Student: The target is an Agenet domain-containing protein from fabids, with this sequence: MRFLKNQKVEVCSKEEGFAGSFYEATILNPLYINGNEVFYKVEYKNLLEENETEPLVENVPQNEIRPLPPPLSNESGFSVNELVDVFANDGWWFGRITGKRGSYFSVYFPTTCDHIEYHVSLLRPHQDWVEQKWISYK

The starting binder is a nanobody: EVQLQASGGGLVQAGGSLRLSCAASRSLFDNSLLGWYRQAPGKQRELVASIGPFGGTNYPDSVKGRFAISRDNAENTVYLQMNSLKPEDTAVYYCNTKRFGGEPFWGQGTQVTVSS

In silico complex, binder last:
Amino acid sequence: MRFLKNQKVEVCSKEEGFAGSFYEATILNPLYINGNEVFYKVEYKNLLEENETEPLVENVPQNEIRPLPPPLSNESGFSVNELVDVFANDGWWFGRITGKRGSYFSVYFPTTCDHIEYHVSLLRPHQDWVEQKWISYK
Amino acid sequence: EVQLQASGGGLVQAGGSLRLSCAASRSLFDNSLLGWYRQAPGKQRELVASIGPFGGTNYPDSVKGRFAISRDNAENTVYLQMNSLKPEDTAVYYCNTKRFGGEPFWGQGTQVTVSS
């Protein structure tokens, strides 16, 4: 079993419209489907059920889950063309910095083709989880 | 008990305009990809417009420049402005939402009929 009960993770949906997003969640329990396919029941940190009072709970395939990324220092700030994630719409969204204006950064989101300015406090350095290793681009 | 209703359809002459709207609950609207689709008799349902959580829009060539999708996050409502309507735009129009991690949620359609 790859993930443990109560482990903090991010859900990385592969569906069109949500590619490039990372939504924080907590593992509740594994579920086994068709013998080989593993799903996890997760509870989202920032998303709510339709009643708007309870955290959203879903079954998510194992290949759409990654561990919570390790914190990285941003003491040197961010530069143009740097890969970042932006906290927006209650989750983290992969983008590339295209400009800077004081404490604000212009970010292009390749998976949605949006181009929006964000305050530095909403940014983190982007990291990928590949073959059980973190890849940093800073 | 969650409902997603398209409204604003009707009969209009070619060259005319209509504005469709679709209201959703906050939980279906927030953080969602919103779309308008249409289905004419004997045809498969096709995408007409989509708008992402950040406001980016997408249109097939058949309606690009004539249709405009927009979203009002305060009212949890998505709109489709349809201009320069043609008889081939006659169809039942549906809105949908696809929130993170979920299956698309479809509402009831509204009939649009464009007469020559």

Where do they meet?

Tutor: Every structure and outcome here is a computed prediction, with no binding measured. Numbering is sequential along each chain, not an antibody scheme. The target site combines acidic loop residues, including E15, E49, E50 and E52, with two largely hydrophobic patches. Binder F54, in CDR2, sits against the patch around W93, F109 and I116. Binder F100, in CDR3, meets the one around F18, Y23 and Y44.

Student: Assuming P53Q+G102R were built, would it bind better than the starting sequence?

Tutor: Most likely yes, by a large predicted margin. In CDR2, P53 rests on target N89 and W93, whereas Q53 touches F18 and W93 and hydrogen-bonds to the G17 backbone. In CDR3, G102 hardly reaches the target, but R102 forms salt bridges with its E49 and E50 and lies against its L56. A positive charge plausibly suits that acidic loop, though neither mutation can be credited alone. Both enter the parent sequence, the best design so far.

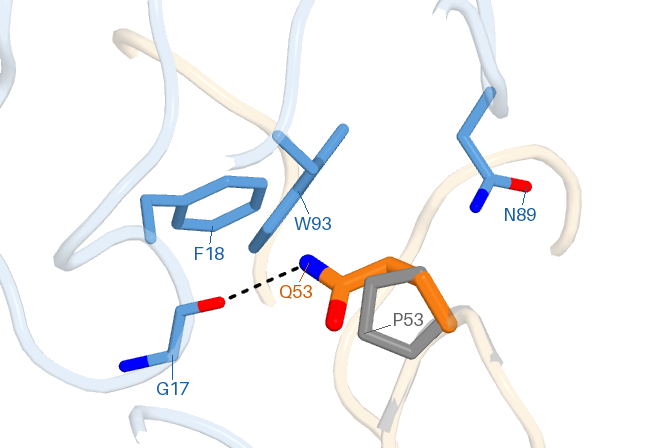
P53Q is shown with the old side chain gray, the new one orange, and target G17, F18, N89 and W93 blue. Throughout, dashed lines are the polar contacts of just the one model drawn; only those that persist from model to model count as bonds in the text.

Student: Good or bad for binding: F100L?

Tutor: Good, according to the prediction. Leucine keeps target F18, Y23 and Y44 while giving up phenylalanine's contacts with V11, S13 and L47. Elsewhere, binder N31 gains a hydrogen bond to the target backbone and Q53 loses one. Perhaps the smaller hydrophobic side chain lets the loops settle more comfortably. F100L joins the parent sequence.

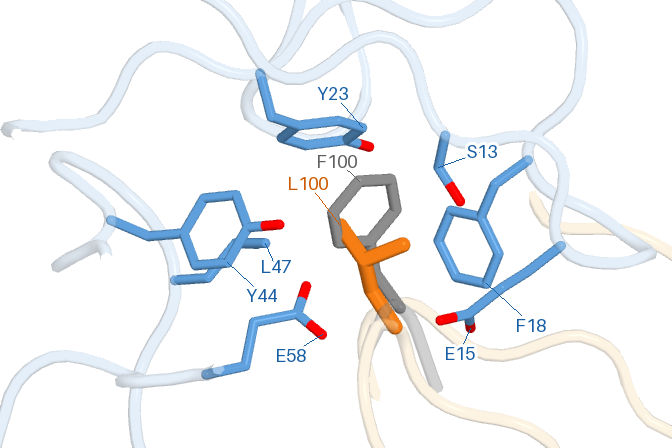
F100L is shown among target S13, F18, Y23, Y44 and L47.

Student: Say we engineer L100P into the binder. Gain, loss, or no real change?

Tutor: A large predicted loss. Proline still touches target F18 and Y23 but trades Y44 for L47, and neighboring binder G101 loses its backbone hydrogen bond to target E15. Proline's ring restricts the backbone, which may distort CDR3. L100 stays.

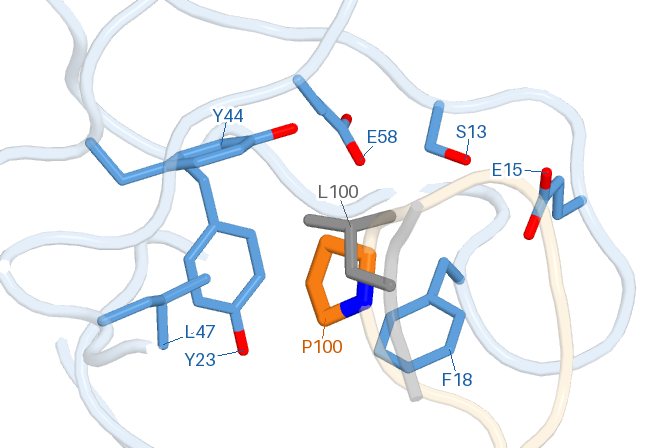
L100P appears beside target E15, F18, Y23, Y44 and L47.

Student: Would an R99Y+L100D candidate beat the parent sequence?

Tutor: Probably not; it is predicted to fall far short. No reliable bound arrangement emerges, so its contacts are unknown. In the parent, CDR3's R99 forms a salt bridge with target E50 and a hydrogen bond to the L48 backbone. Removing that charge could hurt, as could putting aspartate into L100's aromatic surroundings.

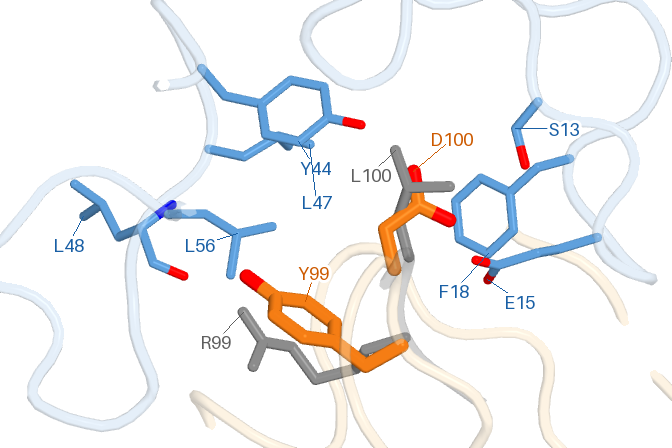
R99Y+L100D is laid onto the parent's pose, near target E15, F18, Y44 and L48.

Student: Is F54G good or bad for binding?

Tutor: Very bad, the prediction says. F54 lies against target A88, W93, F109, D114 and I116, and glycine has no side chain to fill that space. The candidate cannot be placed with confidence, suggesting that the ring anchors the binder.

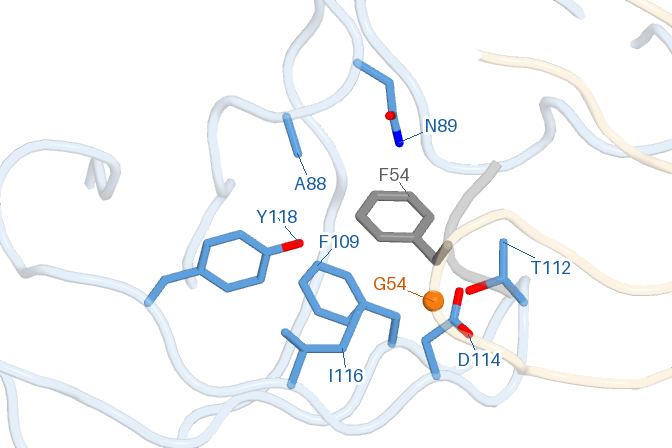
F54G is drawn with target A88, F109, D114 and I116.

Student: Suppose we introduce Q53P+G56S. Does binding rise, fall or hold?

Tutor: It is expected to fall sharply. In the parent's CDR2, Q53 touches target N89, and G56 hydrogen-bonds through its backbone to target D114. The candidate has no dependable pose, so contacts cannot explain the drop or assign it to either mutation.

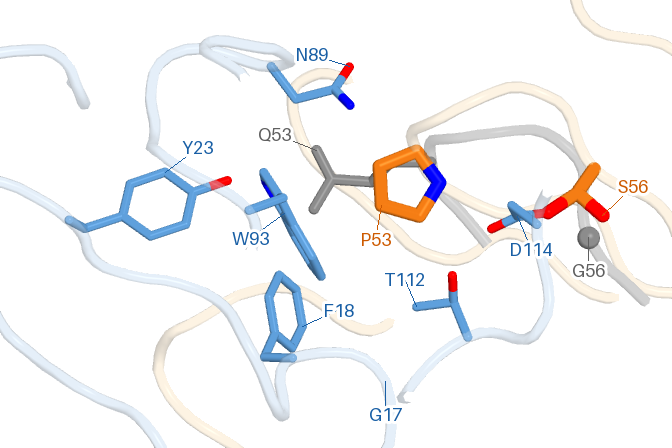
Q53P+G56S is shown near target G17, N89, W93 and D114.

Student: If G56R were built, would it outdo the parent sequence?

Tutor: Probably not; they are predicted to be about even. Arginine keeps the backbone hydrogen bond to target D114 and adds a bond to the C113 backbone. Elsewhere, binder Q53 gains a hydrogen bond while N31 loses one. There seems to be room for a long side chain, but no clear reward, and G56 stays.

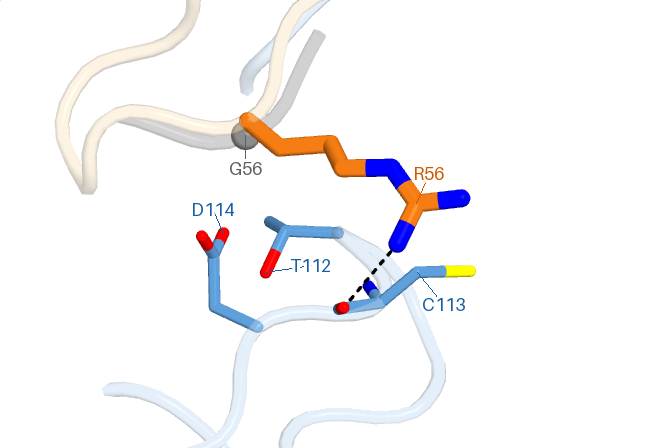
G56R appears next to target T112, C113 and D114.

Student: Good or bad for binding: R102Y?

Tutor: Neither, as modelled. Arginine's salt bridges with target E49 and E50, and its bond to the V57 backbone, disappear. Tyrosine instead hydrogen-bonds to target E49 and the E50 backbone and leans on E50 and L56. These contacts apparently compensate, so a charge here seems optional. The parent keeps R102.

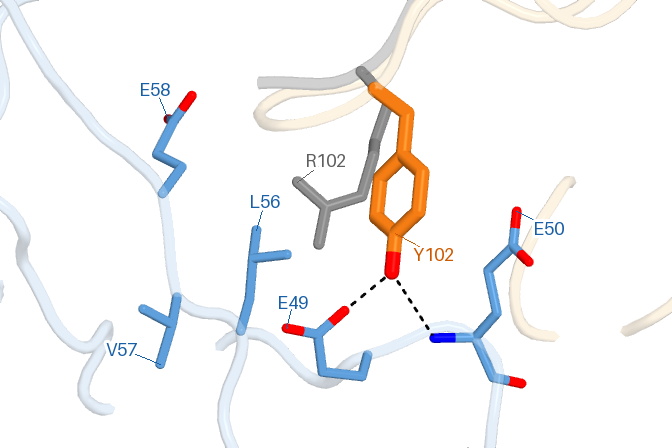
R102Y is drawn beside target E49, E50, L56 and V57.

Student: Say we put in F54N. Gain, loss, or no real change?

Tutor: A large computed loss. Asparagine hydrogen-bonds to target N89 but gives up all the ring's packing around W93, F109 and I116. As with glycine, the likely problem is leaving that hydrophobic patch uncovered.

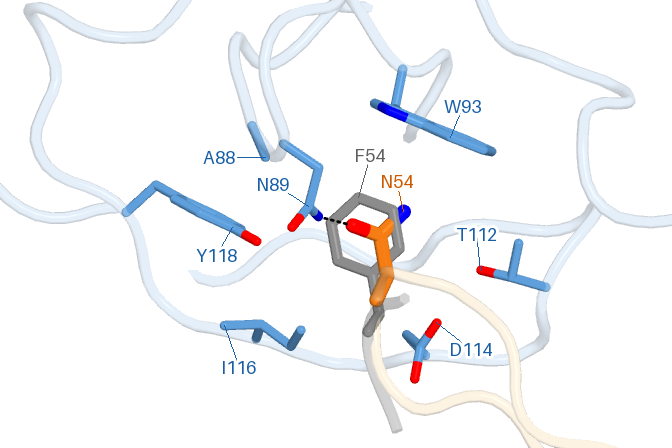
F54N is shown with target A88, N89, W93 and I116.

Student: Assuming F54G+G56V were made, would it bind better than the parent sequence?

Tutor: Probably not; the prediction puts it far behind. Without a trustworthy pose, the fate of G56's bond to target D114 is unknown. F54G alone already does comparable damage, and valine at binder position 56 does not rescue it.

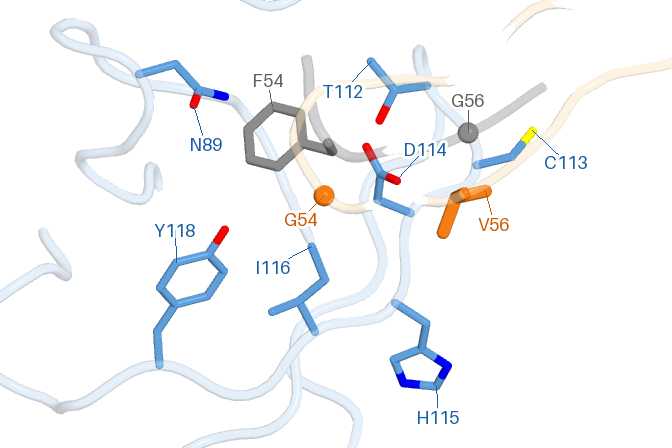
F54G+G56V appears near target N89, C113, D114 and I116.

Student: Would S27G be good or bad for binding?

Tutor: Good, by the prediction. In CDR1, S27 rests on target E50 and E52 and makes a backbone hydrogen bond to E52, while glycine only grazes them. Binder K98 switches its salt bridge from target E16 to E15, and binder R99 gains packing against target E50, although binder D30 approaches the like charge of target E52. These contacts do not clearly explain the gain; glycine's flexibility may let the loop relax. S27G enters the parent sequence.

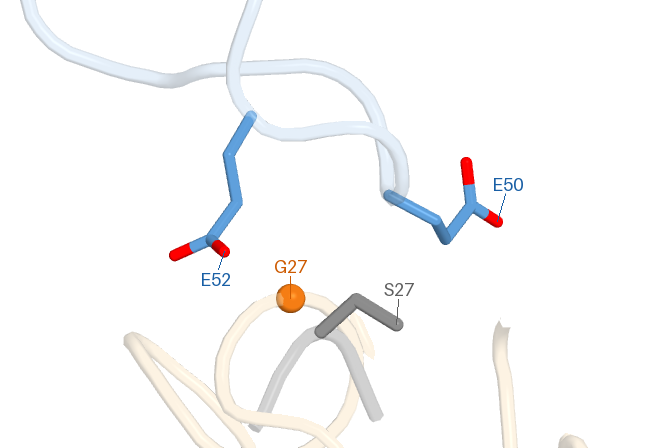
S27G is drawn alongside target E50 and E52.

Student: Say we engineer in G56L+K98H. Gain, loss, or much the same?

Tutor: A large loss is expected. Leucine preserves glycine's backbone bond to target D114. In CDR3, however, K98's salt bridge to target E15 disappears, and the shorter, mostly neutral histidine scarcely reaches that loop. This makes K98H the likelier cause, though no candidate isolates it.

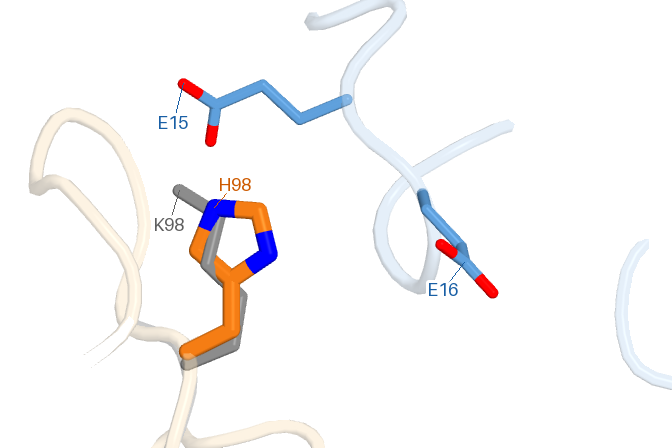
K98H is shown beside target E15 and E16.

Student: Would an R99I candidate bind better than the parent sequence?

Tutor: Probably not; it is computed to be far worse. Isoleucine loses both the salt bridge to target E50 and the hydrogen bond to the L48 backbone, merely brushing E15 and F18. This position appears to need a long, positive hydrogen-bond donor, which also fits the R99Y+L100D result.

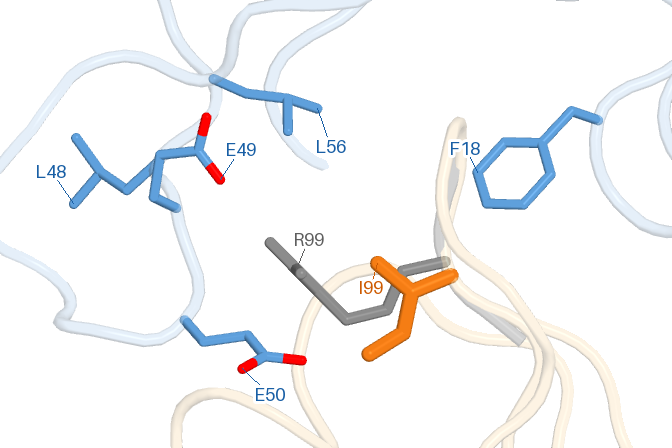
R99I appears with target F18, L48, E49 and E50.

Student: Good or bad for binding: G27Y+L100K?

Tutor: Bad, as predicted, despite added contacts. Y27 lies against target E49 and E50, where glycine offers little. K100 stays on target F18 and Y23, hydrogen-bonds to Y44 and forms salt bridges with E15 and E58. Meanwhile, binder R99 loses its salt bridge to target E50. That loss, the cost of partly burying lysine, or a stiffer CDR1 could each contribute.

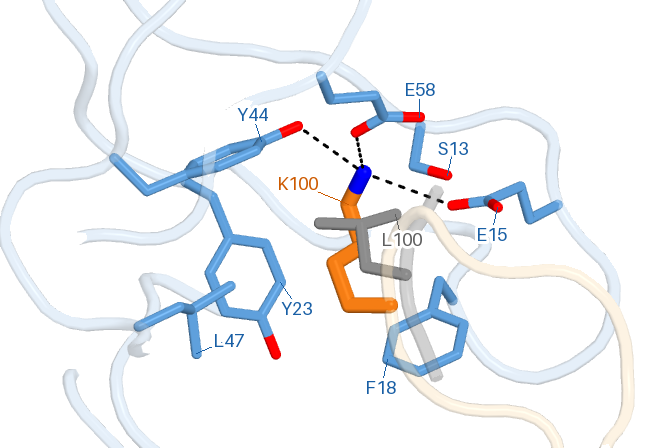
L100K is drawn among target E15, F18, Y23, Y44 and E58.

Student: Suppose we make L100F. Gain, loss, or no real change?

Tutor: A predicted loss. Phenylalanine adds target S13 and L47 to leucine's contacts, but binder R99 loses packing on target E50, and binder R102 loses its bond to the target V57 backbone. The bulkier ring may displace its neighbors, in keeping with the earlier F100L result.

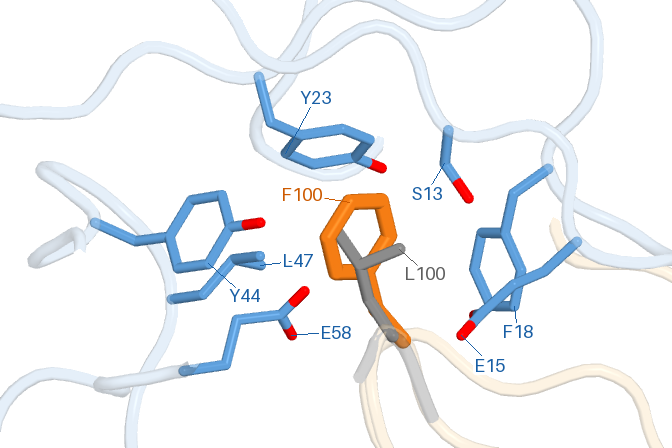
L100F is shown against target S13, F18, Y23, Y44 and L47.

Student: Which design comes out best overall?

Tutor: S27G+P53Q+F100L+G102R, which has a confidently modelled interface and is predicted to bind far better than the start. Its sequence is: EVQLQASGGGLVQAGGSLRLSCAASRGLFDNSLLGWYRQAPGKQRELVASIGQFGGTNYPDSVKGRFAISRDNAENTVYLQMNSLKPEDTAVYYCNTKRLGREPFWGQGTQVTVSS

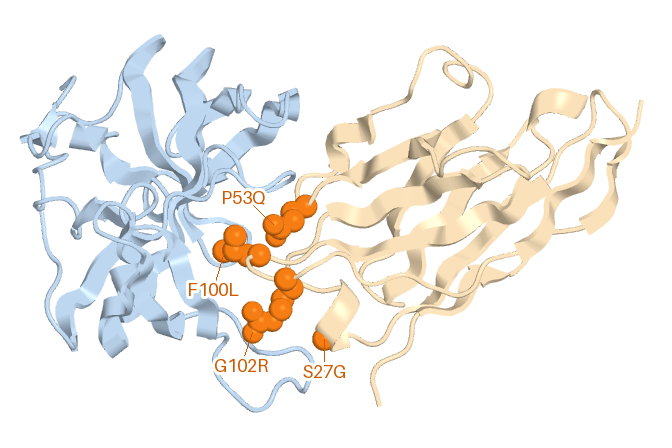
The whole final complex shows the target in pale blue and the binder in pale orange, with side chains that differ from the start as orange spheres.

Student: What does this target want from a binder?

Tutor: The predictions favor two hydrophobic anchors: phenylalanine at binder position 54, on the target's W93 patch, and leucine rather than phenylalanine at 100, on its F18 patch. They also favor long, positive side chains at binder 98 and 99, facing target E15 and E50. Binder 102 can meet the acidic loop with either arginine or tyrosine. Glycine is preferred to serine at 27, while 56 bonds through its backbone and accepts glycine or arginine. Glutamine at 53 is retained, though its own contribution is unresolved.

They disfavor shrinking F54 to glycine or asparagine, placing proline at 100, and replacing R99 with a hydrophobic residue. Charged residues at 100 and histidine at 98 also look risky, on the evidence of paired mutations only. Extra contacts alone do not guarantee better predicted binding, so check what each mutation costs its neighbors.